Antibody mutations against a DUF302 domain-containing protein

Target, a bacterial DUF302 domain-containing protein: MQYIETSTKSVQEVVDTIKQIAPKYKFGVLNVSNMKEILNSKGFDFKEECQIIDICNPSIANDFLSADIAIACVLPCKITVYTQDNETMIILNSLVQLVDDVNPDLVEVAQNAQEELLKIIDEAK

Starting antibody Fv (each chain numbered sequentially; H: marks heavy-chain residues, L: light-chain residues, and no prefix the target's): VH: EVQLVQSGAEVKKPGASVKVSCKASGYTFTIYYLHWVRQAPGQGLEWIGGILPVNGRTKYRRKFQGRVTMTADTSTSTVYMELSSLRSEDTAVYYCTRLKFLPYENSGEYWGQGTLVTVSS VL: DVQVTQSPSSLSASVGDRVTITCRSSQSALFIRGKNLFSWYLHKPGKAPQLLIYGASNRESGVPDRFSGSGSGTDFTLTISSLQPEDFATYYCLQRHNLLSTFGQGTKVEIK

Predicted complex (target, then binder):
Amino acid sequence: MQYIETSTKSVQEVVDTIKQIAPKYKFGVLNVSNMKEILNSKGFDFKEECQIIDICNPSIANDFLSADIAIACVLPCKITVYTQDNETMIILNSLVQLVDDVNPDLVEVAQNAQEELLKIIDEAK
Amino acid sequence: EVQLVQSGAEVKKPGASVKVSCKASGYTFTIYYLHWVRQAPGQGLEWIGGILPVNGRTKYRRKFQGRVTMTADTSTSTVYMELSSLRSEDTAVYYCTRLKFLPYENSGEYWGQGTLVTVSS
Amino acid sequence: DVQVTQSPSSLSASVGDRVTITCRSSQSALFIRGKNLFSWYLHKPGKAPQLLIYGASNRESGVPDRFSGSGSGTDFTLTISSLQPEDFATYYCLQRHNLLSTFGQGTKVEIK
Repeated sequence: MQYIETSTKSVQEVVDTIKQIAPKYKFGVLNVSNMKEILNSKGFDFKEECQIIDICNPSIANDFLSADIAIACVLPCKITVYTQDNETMIILNSLVQLVDDVNPDLVEVAQNAQEELLKIIDEAK
Repeated sequence: EVQLVQSGAEVKKPGASVKVSCKASGYTFTIYYLHWVRQAPGQGLEWIGGILPVNGRTKYRRKFQGRVTMTADTSTSTVYMELSSLRSEDTAVYYCTRLKFLPYENSGEYWGQGTLVTVSS
Repeated sequence: DVQVTQSPSSLSASVGDRVTITCRSSQSALFIRGKNLFSWYLHKPGKAPQLLIYGASNRESGVPDRFSGSGSGTDFTLTISSLQPEDFATYYCLQRHNLLSTFGQGTKVEIK
């Protein structure tokens, strides 16, 4: 299940806003992959904006990894901001569903993280 | 505010089935397990099972395995519990609940008002 | 299945008494360091159960500080430091293990 939002801001404006907002929720942005830049640097003519944000709350990540280190396969959380049909789109895959597929015992940890991520997206959009 | 609102009382004969609904509001329905707990007259609380609406994953107490089915309708934010092959000892108040075990900020515990199911010949 | 043994099954007490209820589980409730999947409930006829303590020792919002929980792993205790008239009820512990939730048998606290 995906959570999808739209924005009247540009992709870069949404990404920059997420970076600014995330610390209020105790999340840090670990990395942003600009897929348009990466693909164009490899010789492809990719026209859409697509930025993939790796985002992490260290305390929540510690709870996840301390309980089951194999859960690292679905971490860090990702927020993707991209263009589609001249609109800015923000997508988040359900962390709860991803975690339940790997280790159902960790769902309560995932619920909390996902609610905080949705608040970040709502404020940034 | 979070609310869990259950369907009304049911009277059933032995061997029938009952389907109780629980409509959730005020929170992200898809990502929290909803549980069913019952209490028969003069008995303690008994956990029946739970469902995670985002993927329909269910977990049932062994005693109820094969007689209980839980389903979720995300379009109406409603969970259903169906109990089949009813017996007199299934007479109980049935609660839906969102349970809290861990001290996370978004964790909260909520109970429905209860649904009386009476099984009598 | 997890077995949760709650004791005593009933007790008689007066207002102002200190009351202690224990639960012992066949399986550890420890989730990670300092976090146990264990809760205490108060239940009165005709009402939904009321959460008192979650995570073994965390008092739920609005619960009076005469209620406290302690323990870790397999052994847990609910303490009422000074029993009040509204505290005459049945108390349950609840544990989660491998996605299964198991109530103790209950402790009925009656007026002496």

All structures and binding effects described here are predicted by computation rather than measured in a laboratory.

Problem 1. H:Arg57 lies against Asp100 and forms a salt bridge with it. What happens with tyrosine in place of H:Arg57?

Solution. The design ranks far worse than the start, which remains the current lead. No reliable binding arrangement emerges, so the lost charge pairing is only a plausible cause.

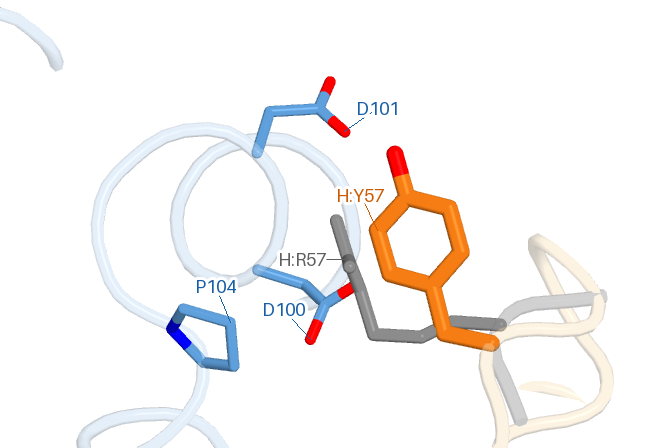
Tyrosine in place of H:Arg57 near Asp100, with the old side chain gray, the new one orange and target residues blue. These views use one predicted model apiece and draw its polar contacts as dashes; some don't hold up in repeat predictions, and the text doesn't count them.

Problem 2. A trial puts tyrosine in place of both H:Ile31 and H:Leu102, and lysine in place of L:Phe31. H:Ile31 contacts Val96, Gln111, Gln114 and Glu115; H:Leu102 meets Glu108; L:Phe31 covers Ala67, Leu106 and Val109. How does the design fare?

Solution. The modelled interface deteriorates. H:Tyr31 keeps only Val96 and Gln111, while H:Tyr102 and L:Lys31 merely graze the target. Lost packing may be responsible, but no mutation can be singled out.

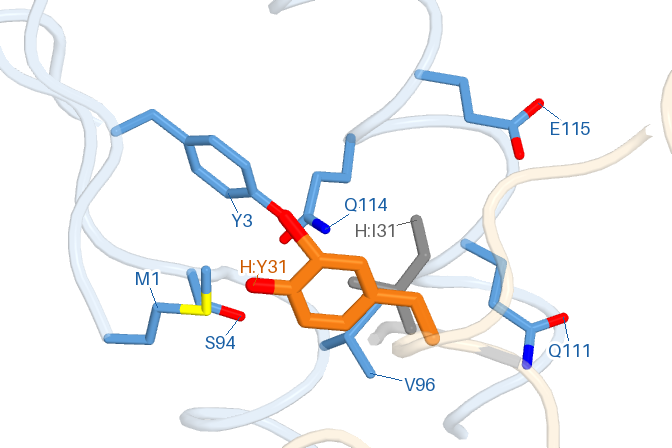
Tyrosine in place of H:Ile31, near Val96, Gln111, Gln114 and Glu115.

Problem 3. L:Lys35 forms a salt bridge with Asp63. What does tyrosine in its place do?

Solution. The ranking hardly moves. Tyrosine makes no lasting contact, but L:Arg33 now pairs with Asp63, probably compensating.

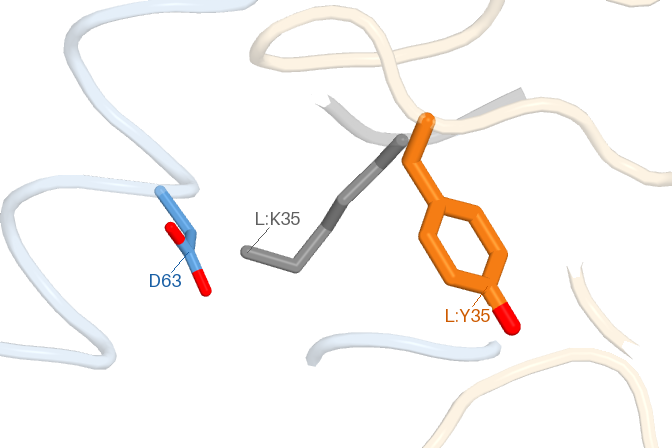
Tyrosine in place of L:Lys35, near Asp63.

Problem 4. What follows from tryptophan in place of H:Arg57, the salt-bridge partner of Asp100?

Solution. This is computed to be strongly unfavorable, and the antibody cannot be placed with confidence. Both aromatic replacements remove a positive charge, which Asp100 appears to favor.

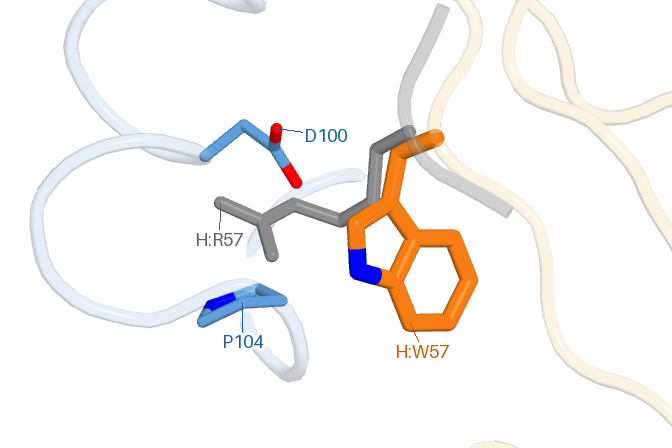
Tryptophan in place of H:Arg57, near Asp100 and Pro104.

Problem 5. L:Phe31 rests on nonpolar Ala67, Leu106 and Val109. How does leucine fare in its place?

Solution. The design ranks about the same. Leucine has no persistent contact, but L:Leu30 reaches Asp105 and L:Ile32 shifts onto Leu106, suggesting that the loop adjusts.

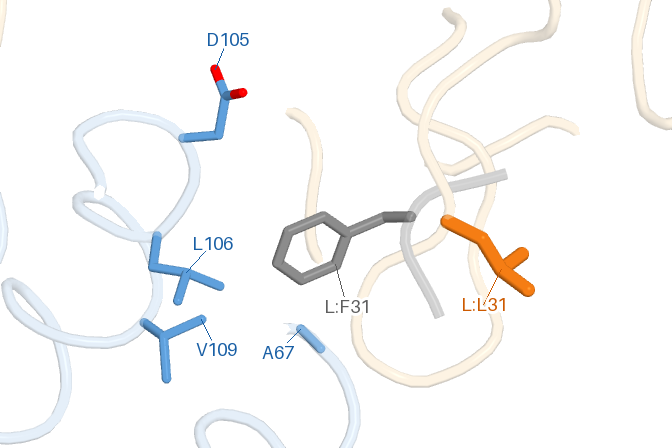
Leucine in place of L:Phe31, near Ala67, Leu106 and Val109.

Problem 6. L:Asn98, in CDR-L3, only brushes Asp105. What does lysine in its place change?

Solution. The computed effect is neutral. Lysine forms a salt bridge with Asp105, and the contacts do not explain why this brings no gain.

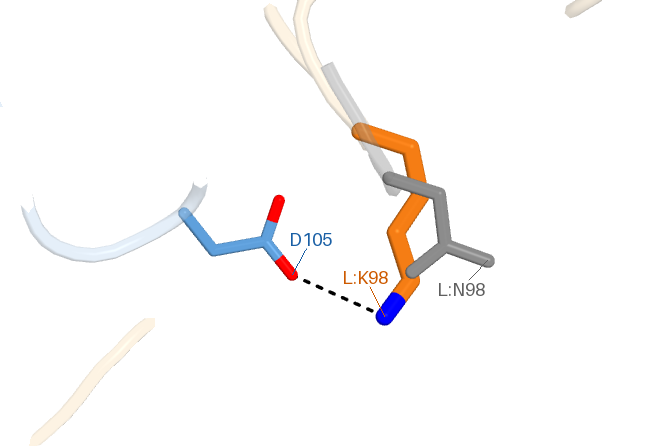
Lysine in place of L:Asn98, near Asp105.

Problem 7. H:Val54, in CDR-H2, sits against Met1 and Gln97. What happens with proline in its place?

Solution. The modelled interface improves greatly, and this design becomes the current lead. Proline touches the same residues, while H:Thr28 trades its hydrogen bond to Glu115 for packing against Tyr3 and Leu118. Proline restricts the backbone and may hold the loop in a favorable shape.

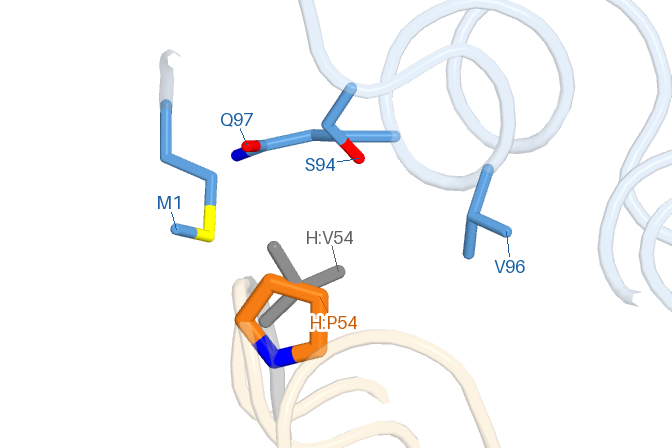
Proline in place of H:Val54, near Met1 and Gln97.

Problem 8. A trial puts arginine in place of H:Tyr33, lysine in place of H:Asn55 and leucine in place of H:Tyr104. H:Tyr33 contacts Val107, Glu108 and Gln111; H:Asn55 hydrogen-bonds to Asp100; H:Tyr104 meets Ile60, Asp63, Val109 and Asn112. What is the net effect?

Solution. The ranking is essentially unchanged. H:Arg33 forms a salt bridge with Glu108 and H:Lys55 with Asp101, but H:Leu104 scarcely reaches the target. Gains and losses may cancel.

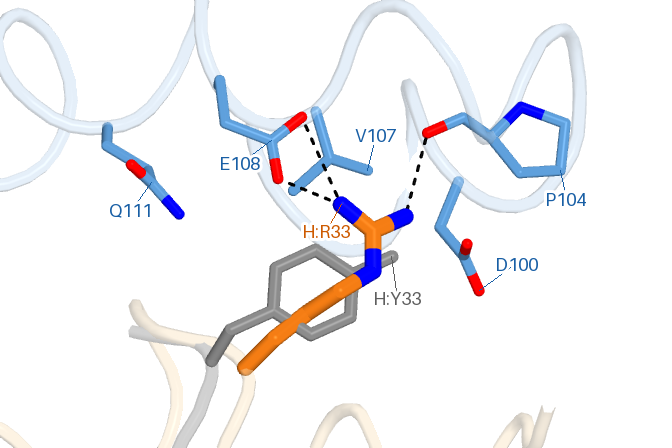
Arginine in place of H:Tyr33, near Pro104, Val107 and Glu108.

Problem 9. H:Thr28 touches Tyr3 and Leu118; H:Leu52 lies against Val96, Asp100 and Val107; L:Arg33 meets Asn62 and pairs with Asp63. What if tyrosine, valine and leucine take their respective places?

Solution. The combination ranks worse. H:Tyr28 gains a hydrogen bond to Asp122, but the shorter H:Val52 nearly loses contact, and L:Leu33 touches Asp63 and Ser66 without a salt bridge. Either loss could contribute.

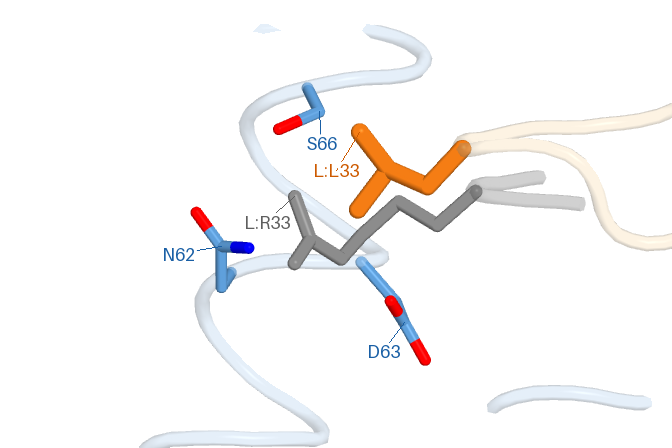
Leucine in place of L:Arg33, near Asn62, Asp63 and Ser66.

Problem 10. L:Leu37, in CDR-L1, has no stable contact with the target. How does arginine fare in its place?

Solution. The mutation is computed to be favorable and joins the current lead. Arginine forms salt bridges with Asp105 and Glu108 and a hydrogen bond to the Asp105 backbone. Its length and positive charge likely suit this acidic stretch of helix.

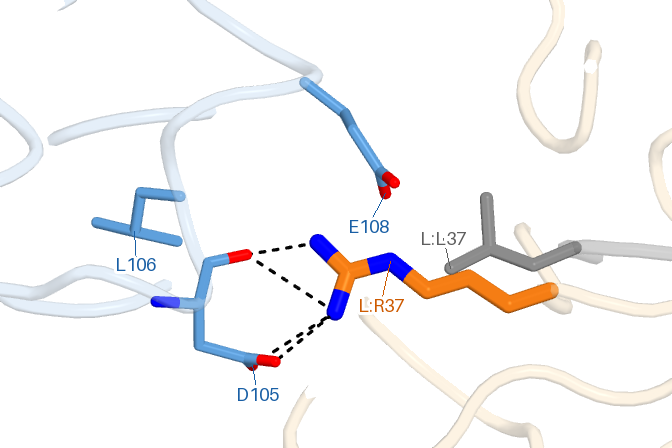
Arginine in place of L:Leu37, near Asp105 and Glu108.

Problem 11. H:Tyr33 touches Val107, L:Phe38 makes no lasting contact, and L:Arg96 pairs with Glu108. What follows from isoleucine in place of H:Tyr33, leucine in place of L:Phe38 and lysine in place of L:Arg96?

Solution. The design ranks better, and all three mutations pass into the current lead. H:Ile33 still touches Val107, L:Lys96 keeps the salt bridge, and L:Leu38 stays out of contact. These similar contacts neither explain the gain nor reveal which mutation supplies it.

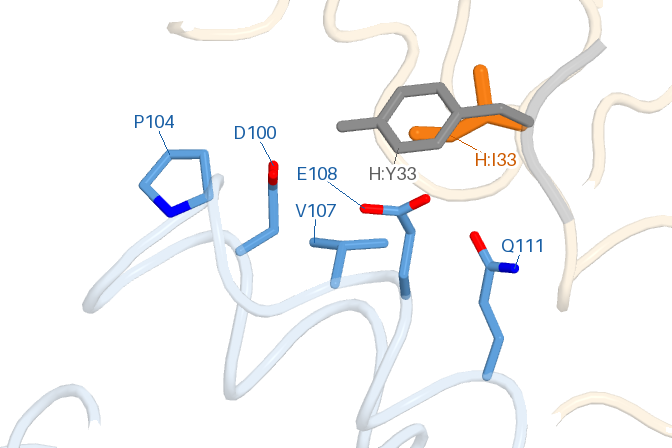
Isoleucine in place of H:Tyr33, near Val107 and Glu108.

Problem 12. H:Glu105, in CDR-H3, grazes Asn112. What does alanine in its place do?

Solution. The ranking holds steady. Alanine hydrogen-bonds to Asn112 through its backbone, and the glutamate side chain appears dispensable.

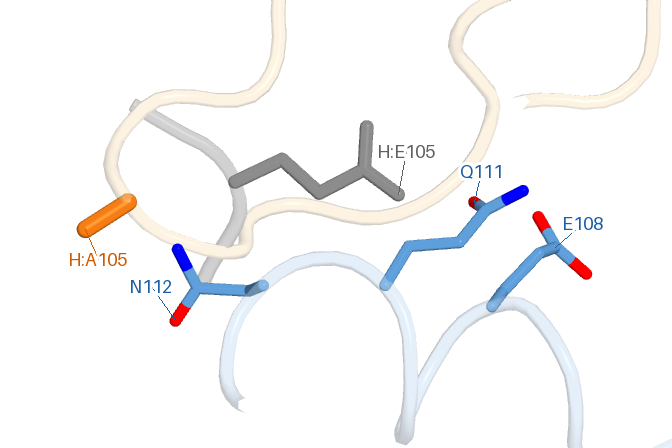
Alanine in place of H:Glu105, near Asn112.

Problem 13. A trial puts histidine in place of H:Ile31 and tyrosine in place of both L:Ile32 and L:Lys96. H:Ile31 rests against Gln111, Gln114 and Glu115; L:Ile32 touches Asp63 and Ala67; L:Lys96 pairs with Glu108. What results?

Solution. The modelled interface deteriorates sharply. H:His31 hydrogen-bonds to Tyr3 and Glu115, and L:Tyr32 to Ser66, but L:Tyr96 only skims Pro104 and Asp105. Losing the Glu108 salt bridge may contribute, though this trial cannot separate the mutations.

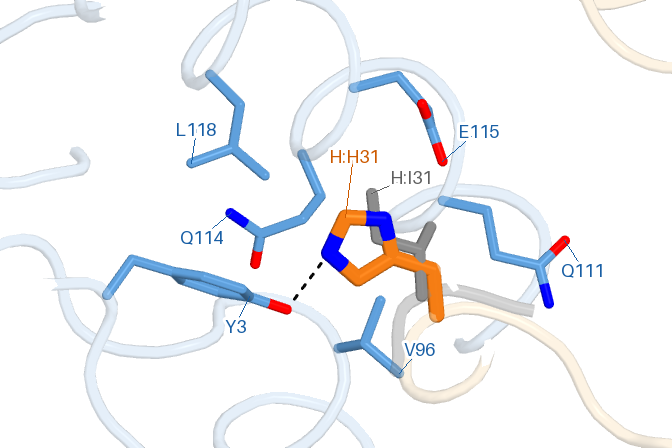
Histidine in place of H:Ile31, near Tyr3, Gln114 and Glu115.

Problem 14. L:Arg33 forms a salt bridge with Asp63. What happens with lysine in its place?

Solution. The design ranks roughly level with the current lead. Lysine keeps no regular contact, but Asp63 also has L:Lys35 as a partner, which may suffice.

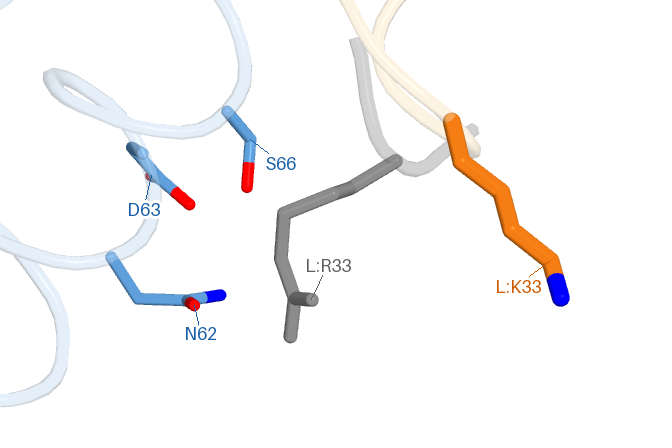
Lysine in place of L:Arg33, near Asn62, Asp63 and Ser66.

Problem 15. H:Arg57 pairs with Asp100, H:Tyr104 lies on Val109 and Asn112, and H:Glu105 brushes Asn112. How do tyrosine, valine and tyrosine fare in their respective places?

Solution. Together they are computed to be unfavorable. H:Val104 bonds to Asn112 through its backbone, and H:Tyr105 spreads across Ile60, Asp63, Glu108 and Val109. H:Tyr57 touches Asp100 but cannot form a salt bridge, a likely cost given the earlier replacements there.

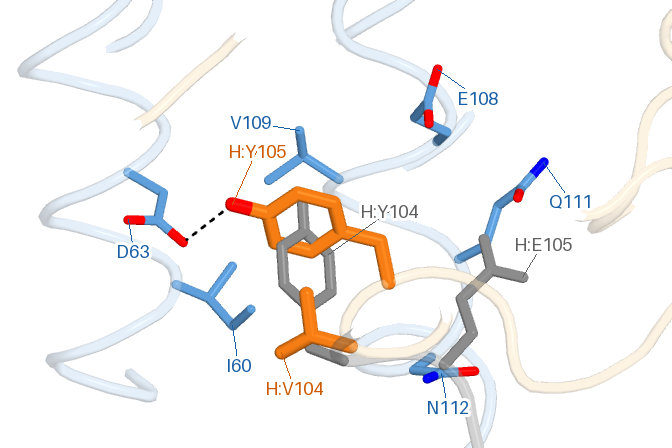
Tyrosine in place of H:Glu105 and valine in place of H:Tyr104, near Asp63, Val109 and Asn112.

Problem 16. H:Ile33 touches Val107, H:Leu102 lies against Glu108, and L:Arg33 pairs with Asp63. What if threonine, lysine and leucine take their respective places?

Solution. The design ranks far worse. H:Thr33 loses Val107, H:Lys102 meets Glu108 without forming a salt bridge, and L:Leu33 touches Asp63 with no charge to offer. Lost nonpolar packing and charge pairing may both matter.

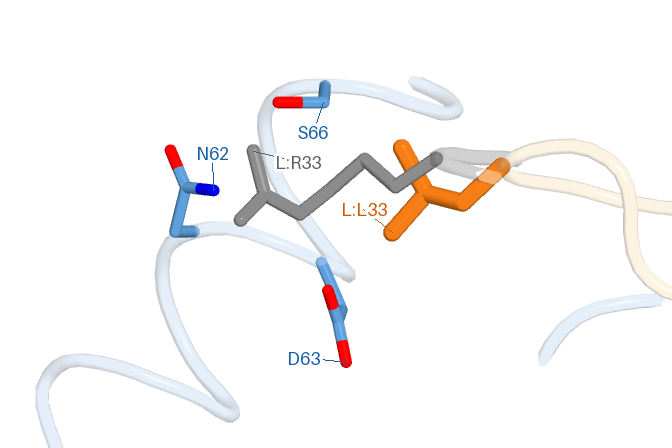
Leucine in place of L:Arg33, near Asn62, Asp63 and Ser66.

Problem 17. H:Ile31 contacts Gln111, Gln114 and Glu115. What does histidine in its place do as the only mutation?

Solution. The modelled interface deteriorates, though less than in trial 13. Histidine hydrogen-bonds to Tyr3, but H:Thr30 loses its own bond there, H:Thr28 leaves Leu118, and H:Pro54 leaves Met1. The ring seems to disturb its neighbors.

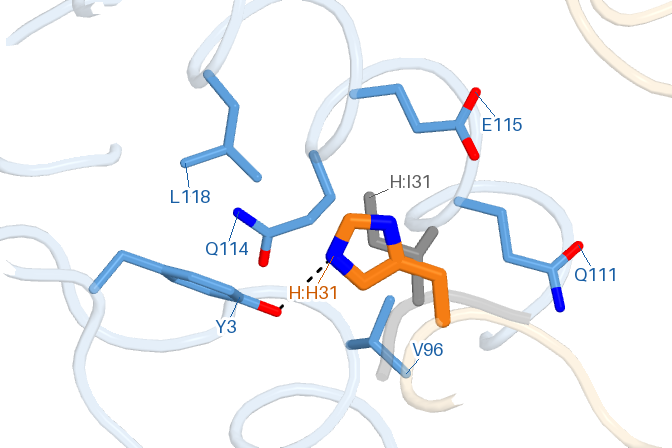
Histidine in place of H:Ile31, near Tyr3, Gln111, Gln114 and Leu118.

The best design overall comes from trial 11 and ranks far better than the start. It carries H:Ile33, H:Pro54, L:Arg37, L:Leu38 and L:Lys96.

Final sequence: VH: EVQLVQSGAEVKKPGASVKVSCKASGYTFTIYILHWVRQAPGQGLEWIGGILPPNGRTKYRRKFQGRVTMTADTSTSTVYMELSSLRSEDTAVYYCTRLKFLPYENSGEYWGQGTLVTVSS VL: DVQVTQSPSSLSASVGDRVTITCRSSQSALFIRGKNRLSWYLHKPGKAPQLLIYGASNRESGVPDRFSGSGSGTDFTLTISSLQPEDFATYYCLQKHNLLSTFGQGTKVEIK

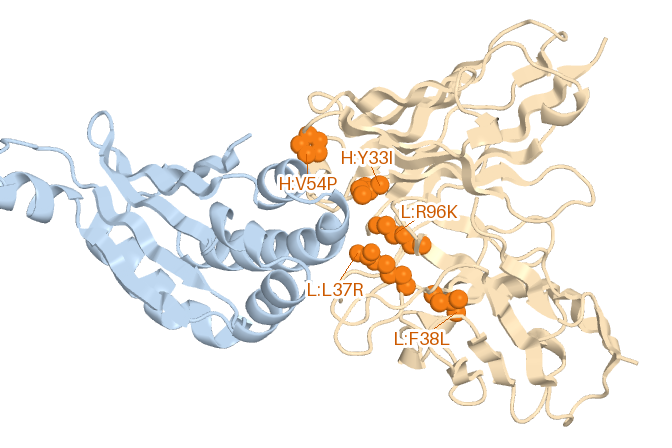
The final complex, with the target pale blue, the antibody pale orange and side chains that differ from the start as orange spheres.

The predictions favor positive side chains facing this target's acidic helices: H:Arg57 at Asp100, L:Arg37 at Asp105 and Glu108, L:Lys96 at Glu108, and L:Arg33 or L:Lys35 at Asp63. Placement matters, since an added salt bridge does not always help. They also favor proline at H:54, the largest gain, and aliphatic residues at H:31, H:33 and H:52 against Val96, Val107 and the helix around Gln114, although H:33 and H:52 are varied only in combinations.

The clearest things to avoid are aromatic replacements for H:Arg57 and histidine at H:31. More tentatively, the predictions disfavor tyrosine at H:31 or L:96, and smaller side chains in place of H:Ile33 or H:Leu52.